# Editing an antibody Fv against secondary thiamine-phosphate synthase enzyme

Target, secondary thiamine-phosphate synthase enzyme: MHSIQIKTGSREAMIDITARLEELLRNQGTTTGLMTIYTPHTTTGLTINEGADPDVCRDILTHLRTMIPHQADFRHAEGNSDAHIKATLFGSSVQVIVHEGRLMLGTWQRIFLGEFDGPRSRTVWVKILG

Starting Fv, numbered sequentially along each chain: VH: QVQLVQSGAEVKKPGASVKVSCKGSGYTFTALYMHWVRQAPGQRLEWIGEIDLISGRAYYNQKFKGRVTLTVDISASTAYMELSSLRSEDTAVYYCARAEKVKGSDGRVFVWGQGTLVTVSS VL: DVVMTQSPLSLPVTPGEPASISCRSSQSLGDILPGASVNWYLQKPGQSPQLLIYGVSNRDSGVPDRFSGSGSGTDFTLKISRVEAEDVGVYYCMQHNRFSLTFGQGTKVEIK

Structure prediction before any mutation:
């Protein structure tokens, strides 16, 4: 199992971690298999979405803020229920097929860590099976 | 709208190296793969390789592995192809090409640079 | 390695007549090579290749409707319903997948 450290610079961000994962795959030398990527934090999420147009990520974050405002009738003592909800919507893991030594992403796809309660130092766990 | 502008024609001696540049405009340069293709006189188009413009990781046609190096300078929005140990058979027009989305479609089109003639002669 | 094989390699035509160019891949596109598709290009004498058809059957902007593409699996076809003098040149099929681009040998279309 591998661990990747990501510093986040704002309360909310979608951080493209694809290059970090590709480098990790290259260093492991796996040619066929499955990479599973997991966030152990309850206020971050993982998703695969378009990385070709940066406005896609901007629109996702903008509309999540509209749908789930920071302040609402929440009971969680830390006051960050919006972050927990957004993390739940992204999910805690993604999987990518490894074939011929490459991550099998569609032409426009990138792998994003969603930060919803930063800035913080975040950990992403990675396991390569195969 | 998206343009790929390549460096000018080159004349090289056998055994030398050549480095062709491909500068992009109109789109975020770091979001896509860049392919390199060549066409020798009277011959078919031949794929050389591709480079991930975000990670800088390159993948090569086995025919060229060991002689070709693909690189990218993200700050300059420029990709490079360097071919070493040149032979007369490497005389060709060299193209860069980048995939583009077609609005409302799953299809891919490719935007091509104008081509760079590399002539290898003694 | 995906090999694309065109036929015919030479196609003399009379203006106004139909023409058909075939392209066969060494591997089935779409089910063995996920994300693979076929584009067609025309290279006129002294020019860079120009896109005609992308995604097997979609005409690029400004391409006349006399050009059409079809096919699936290993067999792909470009048709010109009525050849015009400006259509002379070398036609290439190209497959693209997640790993590589591969071109056919070319079909030289010329007026007889």
């Amino acid at each position: 199992m591998h661990s990747i450290q990501i510093k986040t610079g704002s309360r909310e961000a979608m951080i493209d971690i694809t290059a970090r994962l590709e480098e990790l795959l290259r260093n492991q030398g796996t040619t066929t298999g499955l990479m599973t990527i997991y966030t152990p934090h309850t206020t971050t999420g993982l998703t695969i979405n378009e990385g070709a147009d940066p406005d896609v990520c901007r629109d996702i974050l903008t509309h999540l803020r509209t749908m789930i405002p920071h302040q609402a009738d929440f009971r969680h003592a830390e006051g960050n229920s919006d972050a927990h909800i957004k993390a739940t919507l992204f999910g805690s893991s993604v999987q990518v097929i490894v074939h011929e030594g490459r991550l099998m992403l569609g032409t426009w796809q990138r792998i994003f860590l969603g930060e919803f309660d930063g800035p913080r130092s975040r950990t992403v766990w990675v396991k390569i099976l195969g | 709208q998206v343009q790929l502008v390549q460096s000018g024609a080159e004349v090289k001696k056998p055994g030398a190296s050549v480095k062709v540049s491909c500068k992009g405009s109109g789109y975020t340069f770091t979001a896509l793969y860049m392919h390199w293709v060549r066409q020798a006189p009277g011959q078919r188009l031949e794929w050389i390789g591709e480079i991930d413009l975000i990670s800088g990781r390159a993948y090569y046609n086995q025919k060229f592995k060991g002689r070709v190096t693909l690189t990218v300078d993200i700050s300059a929005s420029t990709a490079y192809m360097e071919l070493s140990s040149l032979r007369s058979e490497d005389t060709a027009v060299y193209y860069c090409a980048r995939a583009e989305k077609v609005k409302g479609s799953d299809g891919r089109v490719f935007v091509w640079g104008q081509g760079t003639l590399v002539t290898v002669s003694s | 390695d995906v090999v694309m094989t065109q036929s015919p390699l030479s196609l003399p035509v009379t203006p106004g007549e139909p023409a058909s160019i075939s392209c066969r891949s060494s591997q089935s596109l779409g089910d063995i090579l996920p994300g693979a598709s076929v584009n067609w290009y025309l290279q006129k004498p002294g020019q860079s290749p120009q896109l005609l058809i992308y995604g097997v059957s979609n005409r690029d902007s400004g391409v006349p409707d006399r050009f059409s593409g079809s096919g699936s699996g290993t067999d792909f076809t470009l048709k010109i319903s009525r050849v015009e003098a400006e259509d002379v040149g070398v036609y290439y099929c190209m497959q693209h997948n997640r790993f590589s681009l591969t071109f056919g040998q070319g079909t030289k279309v010329e007026i007889k």

All structures and binding outcomes here are computational estimates, and none has been measured.

## The VH loops and CDR-L3

The first candidate combines VH S55W and VH Y59W in CDR-H2, and it is a poorer predicted binder than the starting design. Both edits add a large aromatic side chain, which generally needs a matching surface to lie against. Neither design can be placed reliably on the target, so contacts cannot explain the result.

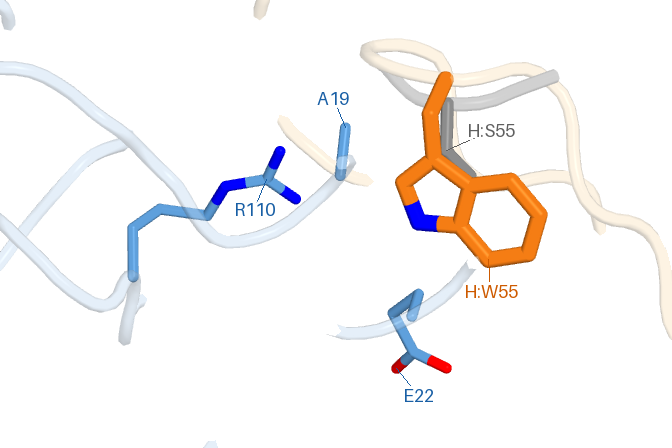
VH S55W near target A19, E22 and R110, with the old side chain gray, the new one orange and target residues blue. Here and below, any dashes link polar atoms that lie close in one sampled model; only those that persist from model to model count as bonds in the text.

With VH A99V in CDR-H3 and VL F99H in CDR-L3, predicted affinity falls. One edit adds a little bulk, and the other swaps a hydrophobic ring for a smaller, polar one. The binding position remains uncertain, and their effects cannot be separated.

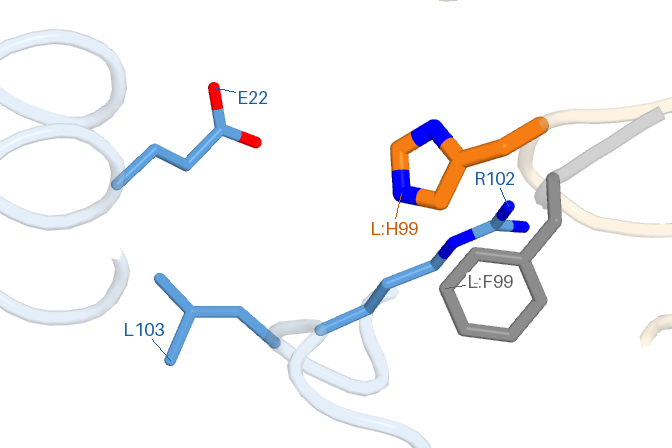
VL F99H near target E22, R102 and L103, with the old binder laid onto the new pose.

Pairing VH D52N in CDR-H2 with VH R108P in CDR-H3 gives a candidate that comes out behind in the prediction. Each edit removes a charge, and proline also restricts the backbone, but there is no dependable model of the complex to show which matters.

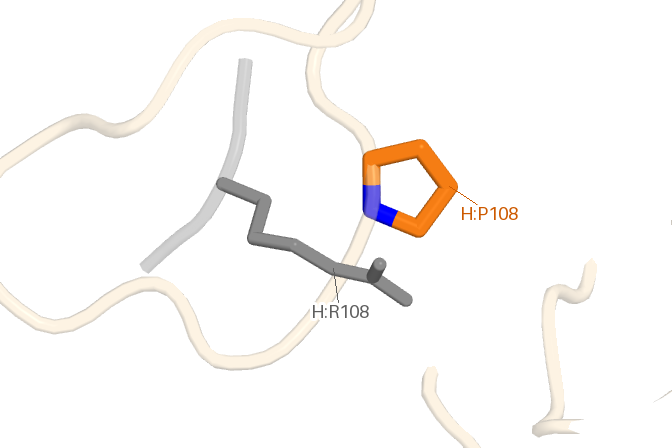
VH R108P, with the old binder laid onto the new pose and no target residue close enough to draw.

Next come VH D52G and VL R98Y, which make a poorer predicted binder. Glycine removes an acidic side chain and may loosen CDR-H2, while tyrosine replaces a flexible, positive side chain in CDR-L3 with a ring. How this Fv meets the target is again unresolved.

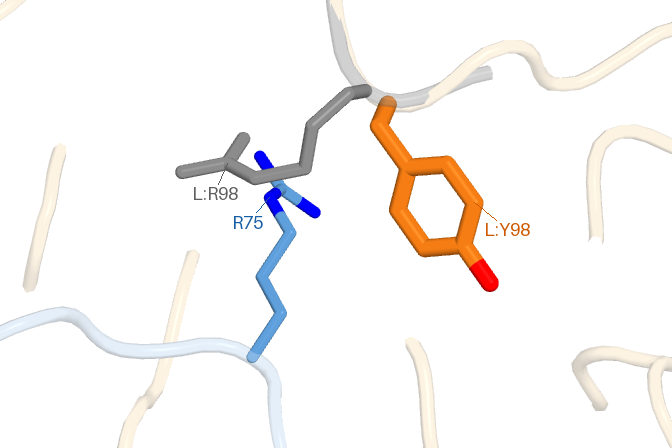
VL R98Y near target R75, with the old binder laid onto the new pose.

The candidate carrying VH A31V and VH Y59Q also comes out behind in the prediction. It enlarges a small CDR-H1 residue and takes an aromatic ring out of CDR-H2, leaving no trustworthy contacts to interpret.

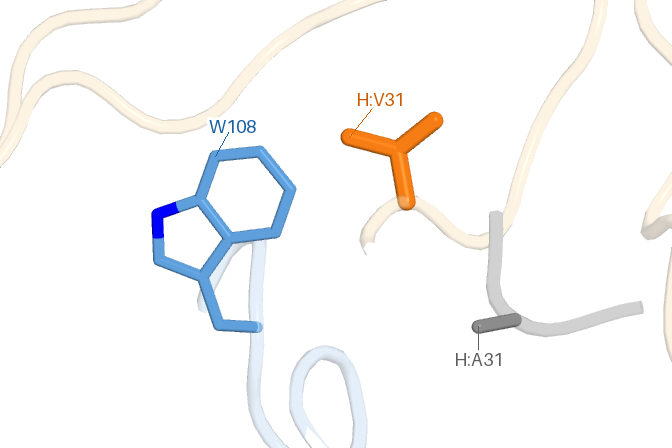
VH A31V near target W108, with the old binder laid onto the new pose.

VH Y33I is tried alone in CDR-H1, and predicted affinity falls. Here the loss belongs to a single edit, although without a settled pose it is unclear whether tyrosine's ring or its hydroxyl is missed. The starting Fv remains the best design so far.

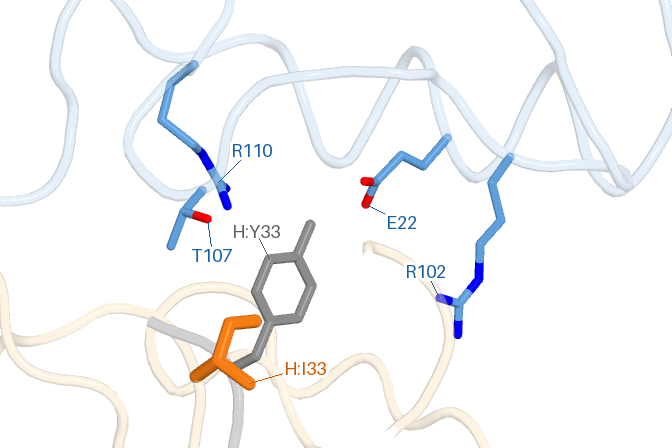
VH Y33I near target E22, R102, T107 and R110.

When VH I54Q and VH R57L enter CDR-H2 together, predicted affinity rises. The Fv, previously hard to place, now takes up a defined position. VH Q54 only grazes target D16 and R110, while VH L57 rests against E22 and R26 on a target helix.

Charged residues have hydrocarbon stems, so a leucine can pack against them without bringing a charge of its own. The former arginine may have been repelled by target R26, but that is an inference, and either edit could contribute. Both are carried forward.

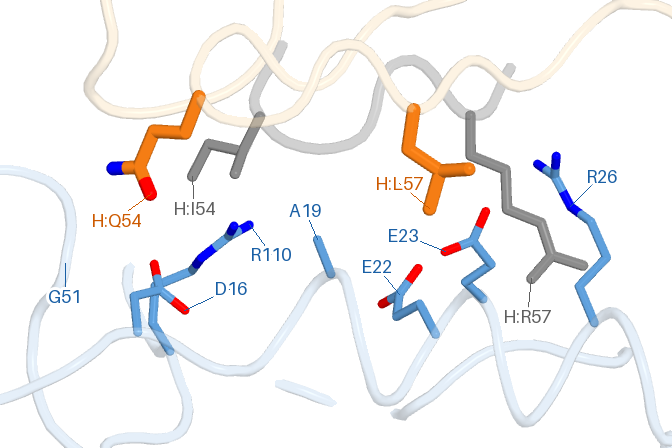
VH R57L and VH I54Q near target D16, A19, E22, E23, R26 and R110.

## The VL loops and the target loop from R102 to W108

Adding VL L33G in CDR-L1 and VL H96N in CDR-L3 yields a better predicted binder than the best design so far. Neither old side chain has a persistent contact with the target. Afterwards, VL G33 just brushes target M104, and VL N96 still has no steady partner there.

Other contacts shift. VH Y33 gains a hydrogen bond to target R110, VH T28 stops packing against target P54, and VL R98 loses its salt bridge to target E22. This suggests that the edits act indirectly, by changing how the Fv sits. Both are kept, with their separate contributions unknown.

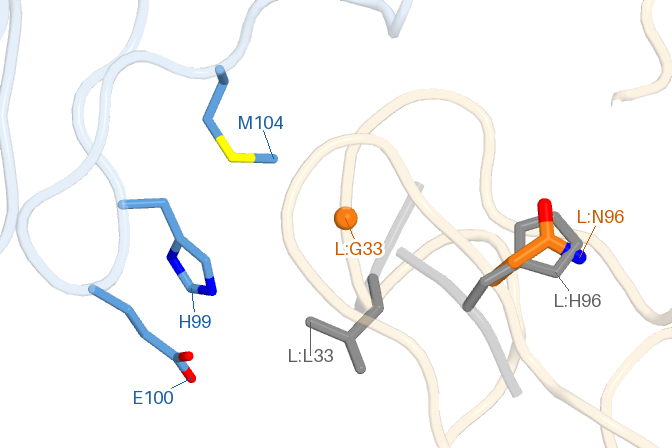
VL L33G and VL H96N near target H99, E100 and M104.

The single edit VL R98N comes out behind in the prediction. In the best design so far, VL R98 lies against target T107 but also sits near the positive charges of target R102 and R110. Asparagine removes that like-charge pairing and hydrogen-bonds to the backbone of target L105, while giving up the packing.

The reach of arginine may be worth more here than the repulsion costs. Removing a contact that looks unfavorable can remove a useful one with it, and VL R98 stays.

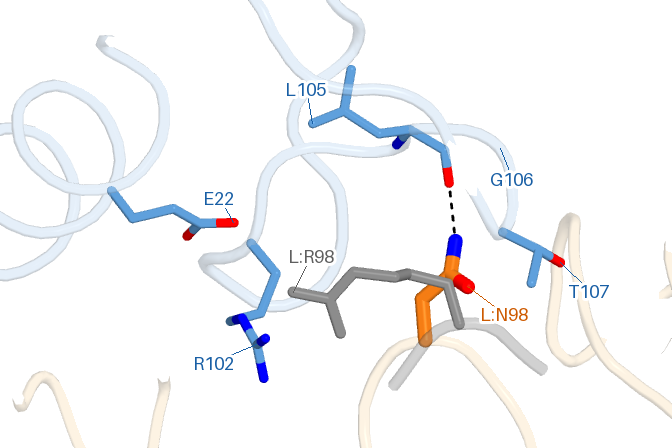
VL R98N near target E22, R102, L105, G106 and T107.

The single edit VL G35D, in CDR-L1, comes out ahead in the prediction. Glycine makes no lasting contact with the target. Aspartate settles against target G106 and hydrogen-bonds to both the backbone and the side chain of target T107.

A short side chain ending in a carboxylate is well suited to accepting hydrogen bonds from an exposed backbone amide and a neighboring hydroxyl, which probably explains the gain. Since nothing else is edited, the credit goes to VL G35D, and it joins the best design so far.

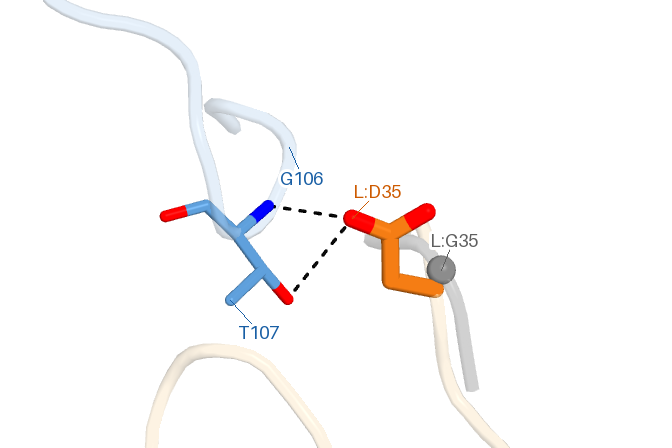
VL G35D near target G106 and T107.

With VL P34V and VL R98Y together, predicted affinity falls steeply. Beforehand, VL P34 packs against target M104 and VL R98 lies near the like charge of target R102. Afterwards, the Fv can no longer be positioned with confidence.

Proline may hold CDR-L1 in a shape that presents VL D35 to the target, and a rigid tyrosine may fit poorly where arginine can bend. Both candidates containing VL R98Y fare worse, but each includes another edit, so tyrosine cannot be blamed alone. Neither edit is kept.

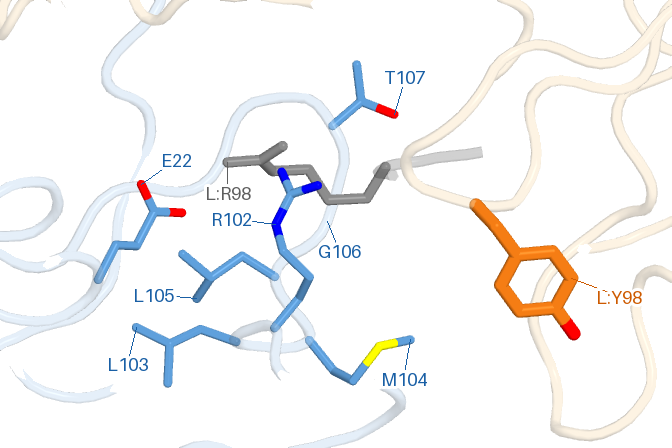
VL R98Y near target E22 and the target loop from R102 to T107.

## Contacts around target E22, W108 and R110

Combining VH Y59H with VL I32F produces a much poorer predicted binder than the best design so far. VH Y59 hydrogen-bonds to target E22 and lies against target R26 and R102. Histidine forms hydrogen bonds to those arginines and still packs against target R102, but it loses the bond to target E22 and the packing against target R26.

In CDR-L1, VL I32 only skims target H99, and phenylalanine makes similarly faint contact with target H99 and M104. Nearby, VL P34 loses its packing against target M104, while VL D35 gains packing against target T107. The new contacts apparently fail to repay the lost ones, though the cost could arise in either chain. Both edits are dropped.

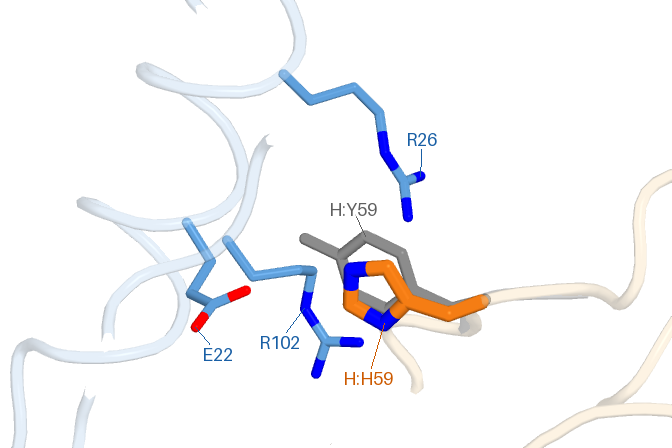
VH Y59H near target E22, R26 and R102.

The neighboring CDR-H1 edits VH L32Y and VH Y33H come out far behind in the prediction. VH L32 nestles among target G51, A52, W108 and R110, whereas tyrosine retains only target A52 and W108. VH Y33 hydrogen-bonds to target R110, which the shorter histidine scarcely reaches.

Elsewhere, VH D52 ends up near the like charge of target E22. VL D35 gains packing against target T107, and VL R98 trades its closeness to target R102 for packing against target L105. A plausible reading is that a poorer CDR-H1 fit shifts the wider interface, although neither edit is tested alone. The best design so far is unchanged.

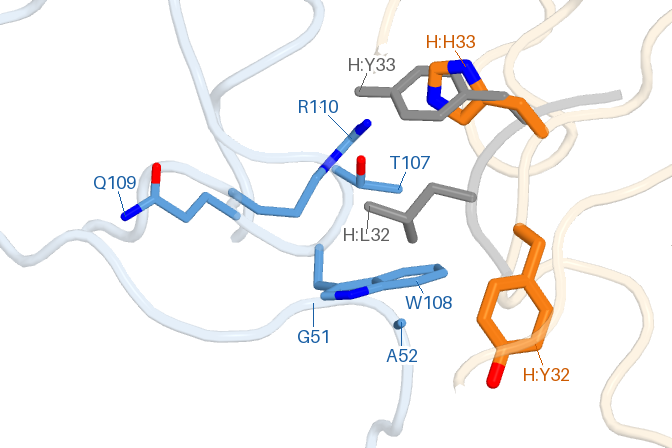
VH L32Y and VH Y33H near target G51, A52, W108 and R110.

For the candidate with VH D52T and VH R108K, predicted affinity falls. VH D52 forms a salt bridge with target R110, while neutral threonine makes only marginal contact there. Lysine at VH 108 preserves arginine's hydrogen bond to target T107 and its packing against target T107 and W108. Meanwhile, VH Y59 loses its hydrogen bond to target E22.

The lost salt bridge and hydrogen bond are the likeliest causes, but a cost from the lysine cannot be excluded. Neither edit is carried forward.

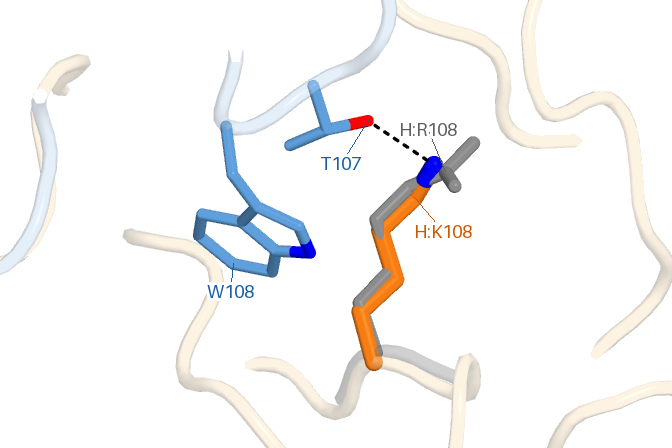
VH R108K near target T107 and W108.

## The whole interface

The overall best design carries VH I54Q, VH R57L, VL L33G, VL G35D and VL H96N. It is a far better predicted binder than the starting Fv, and its interface is modelled with moderate confidence.

Final Fv: VH: QVQLVQSGAEVKKPGASVKVSCKGSGYTFTALYMHWVRQAPGQRLEWIGEIDLQSGLAYYNQKFKGRVTLTVDISASTAYMELSSLRSEDTAVYYCARAEKVKGSDGRVFVWGQGTLVTVSS VL: DVVMTQSPLSLPVTPGEPASISCRSSQSLGDIGPDASVNWYLQKPGQSPQLLIYGVSNRDSGVPDRFSGSGSGTDFTLKISRVEAEDVGVYYCMQNNRFSLTFGQGTKVEIK

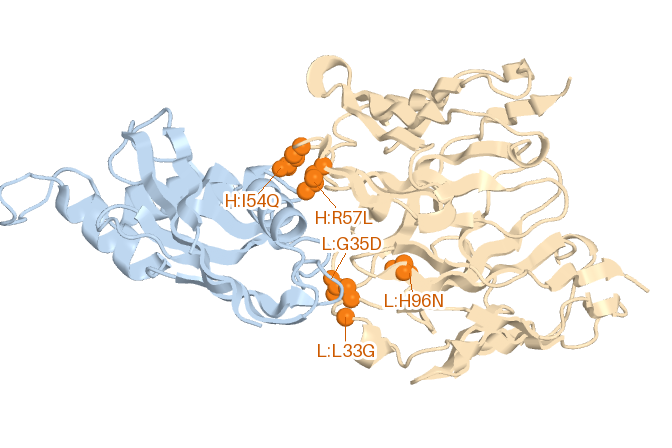
The whole final complex, with the target pale blue, the binder pale orange and side chains that differ from the start as orange spheres.

Along the target helix, the predictions favor uncharged side chains that pack against the stems of charged residues. VH L57 covers target A19, E22, E23 and R26, and the backbone of VH A58 hydrogen-bonds to target R26. VH Y59 supplies a ring against target R26 and R102 and a hydrogen bond to target E22.

Elsewhere, the modelled interface pairs opposite charges: VH E50 with target R102, VH D52 with target R110, and VH K101 with target E50. VH Y33 also hydrogen-bonds to target R110. Target W108 is flanked by the aliphatic VH L32 and the long side chains of VH K101 and VH R108, the last of which hydrogen-bonds to target T107.

At the target loop, the most clearly supported preference is for a short hydrogen-bond acceptor, aspartate at VL 35, facing target G106 and T107. VL P34 and VL F99 provide nonpolar surfaces for target M104, and arginine is favored over asparagine at VL 98 despite the positive charge nearby.

The predictions weigh against shortening VH Y33 or VL R98. Less directly, because the evidence comes from paired edits, they also weigh against neutralizing VH D52, putting an aromatic ring at VH 32, and replacing VH Y59 or VL P34. Overall, they favor adding hydrogen bonds from positions that make no contact, while preserving the packing and charge pairs already in place.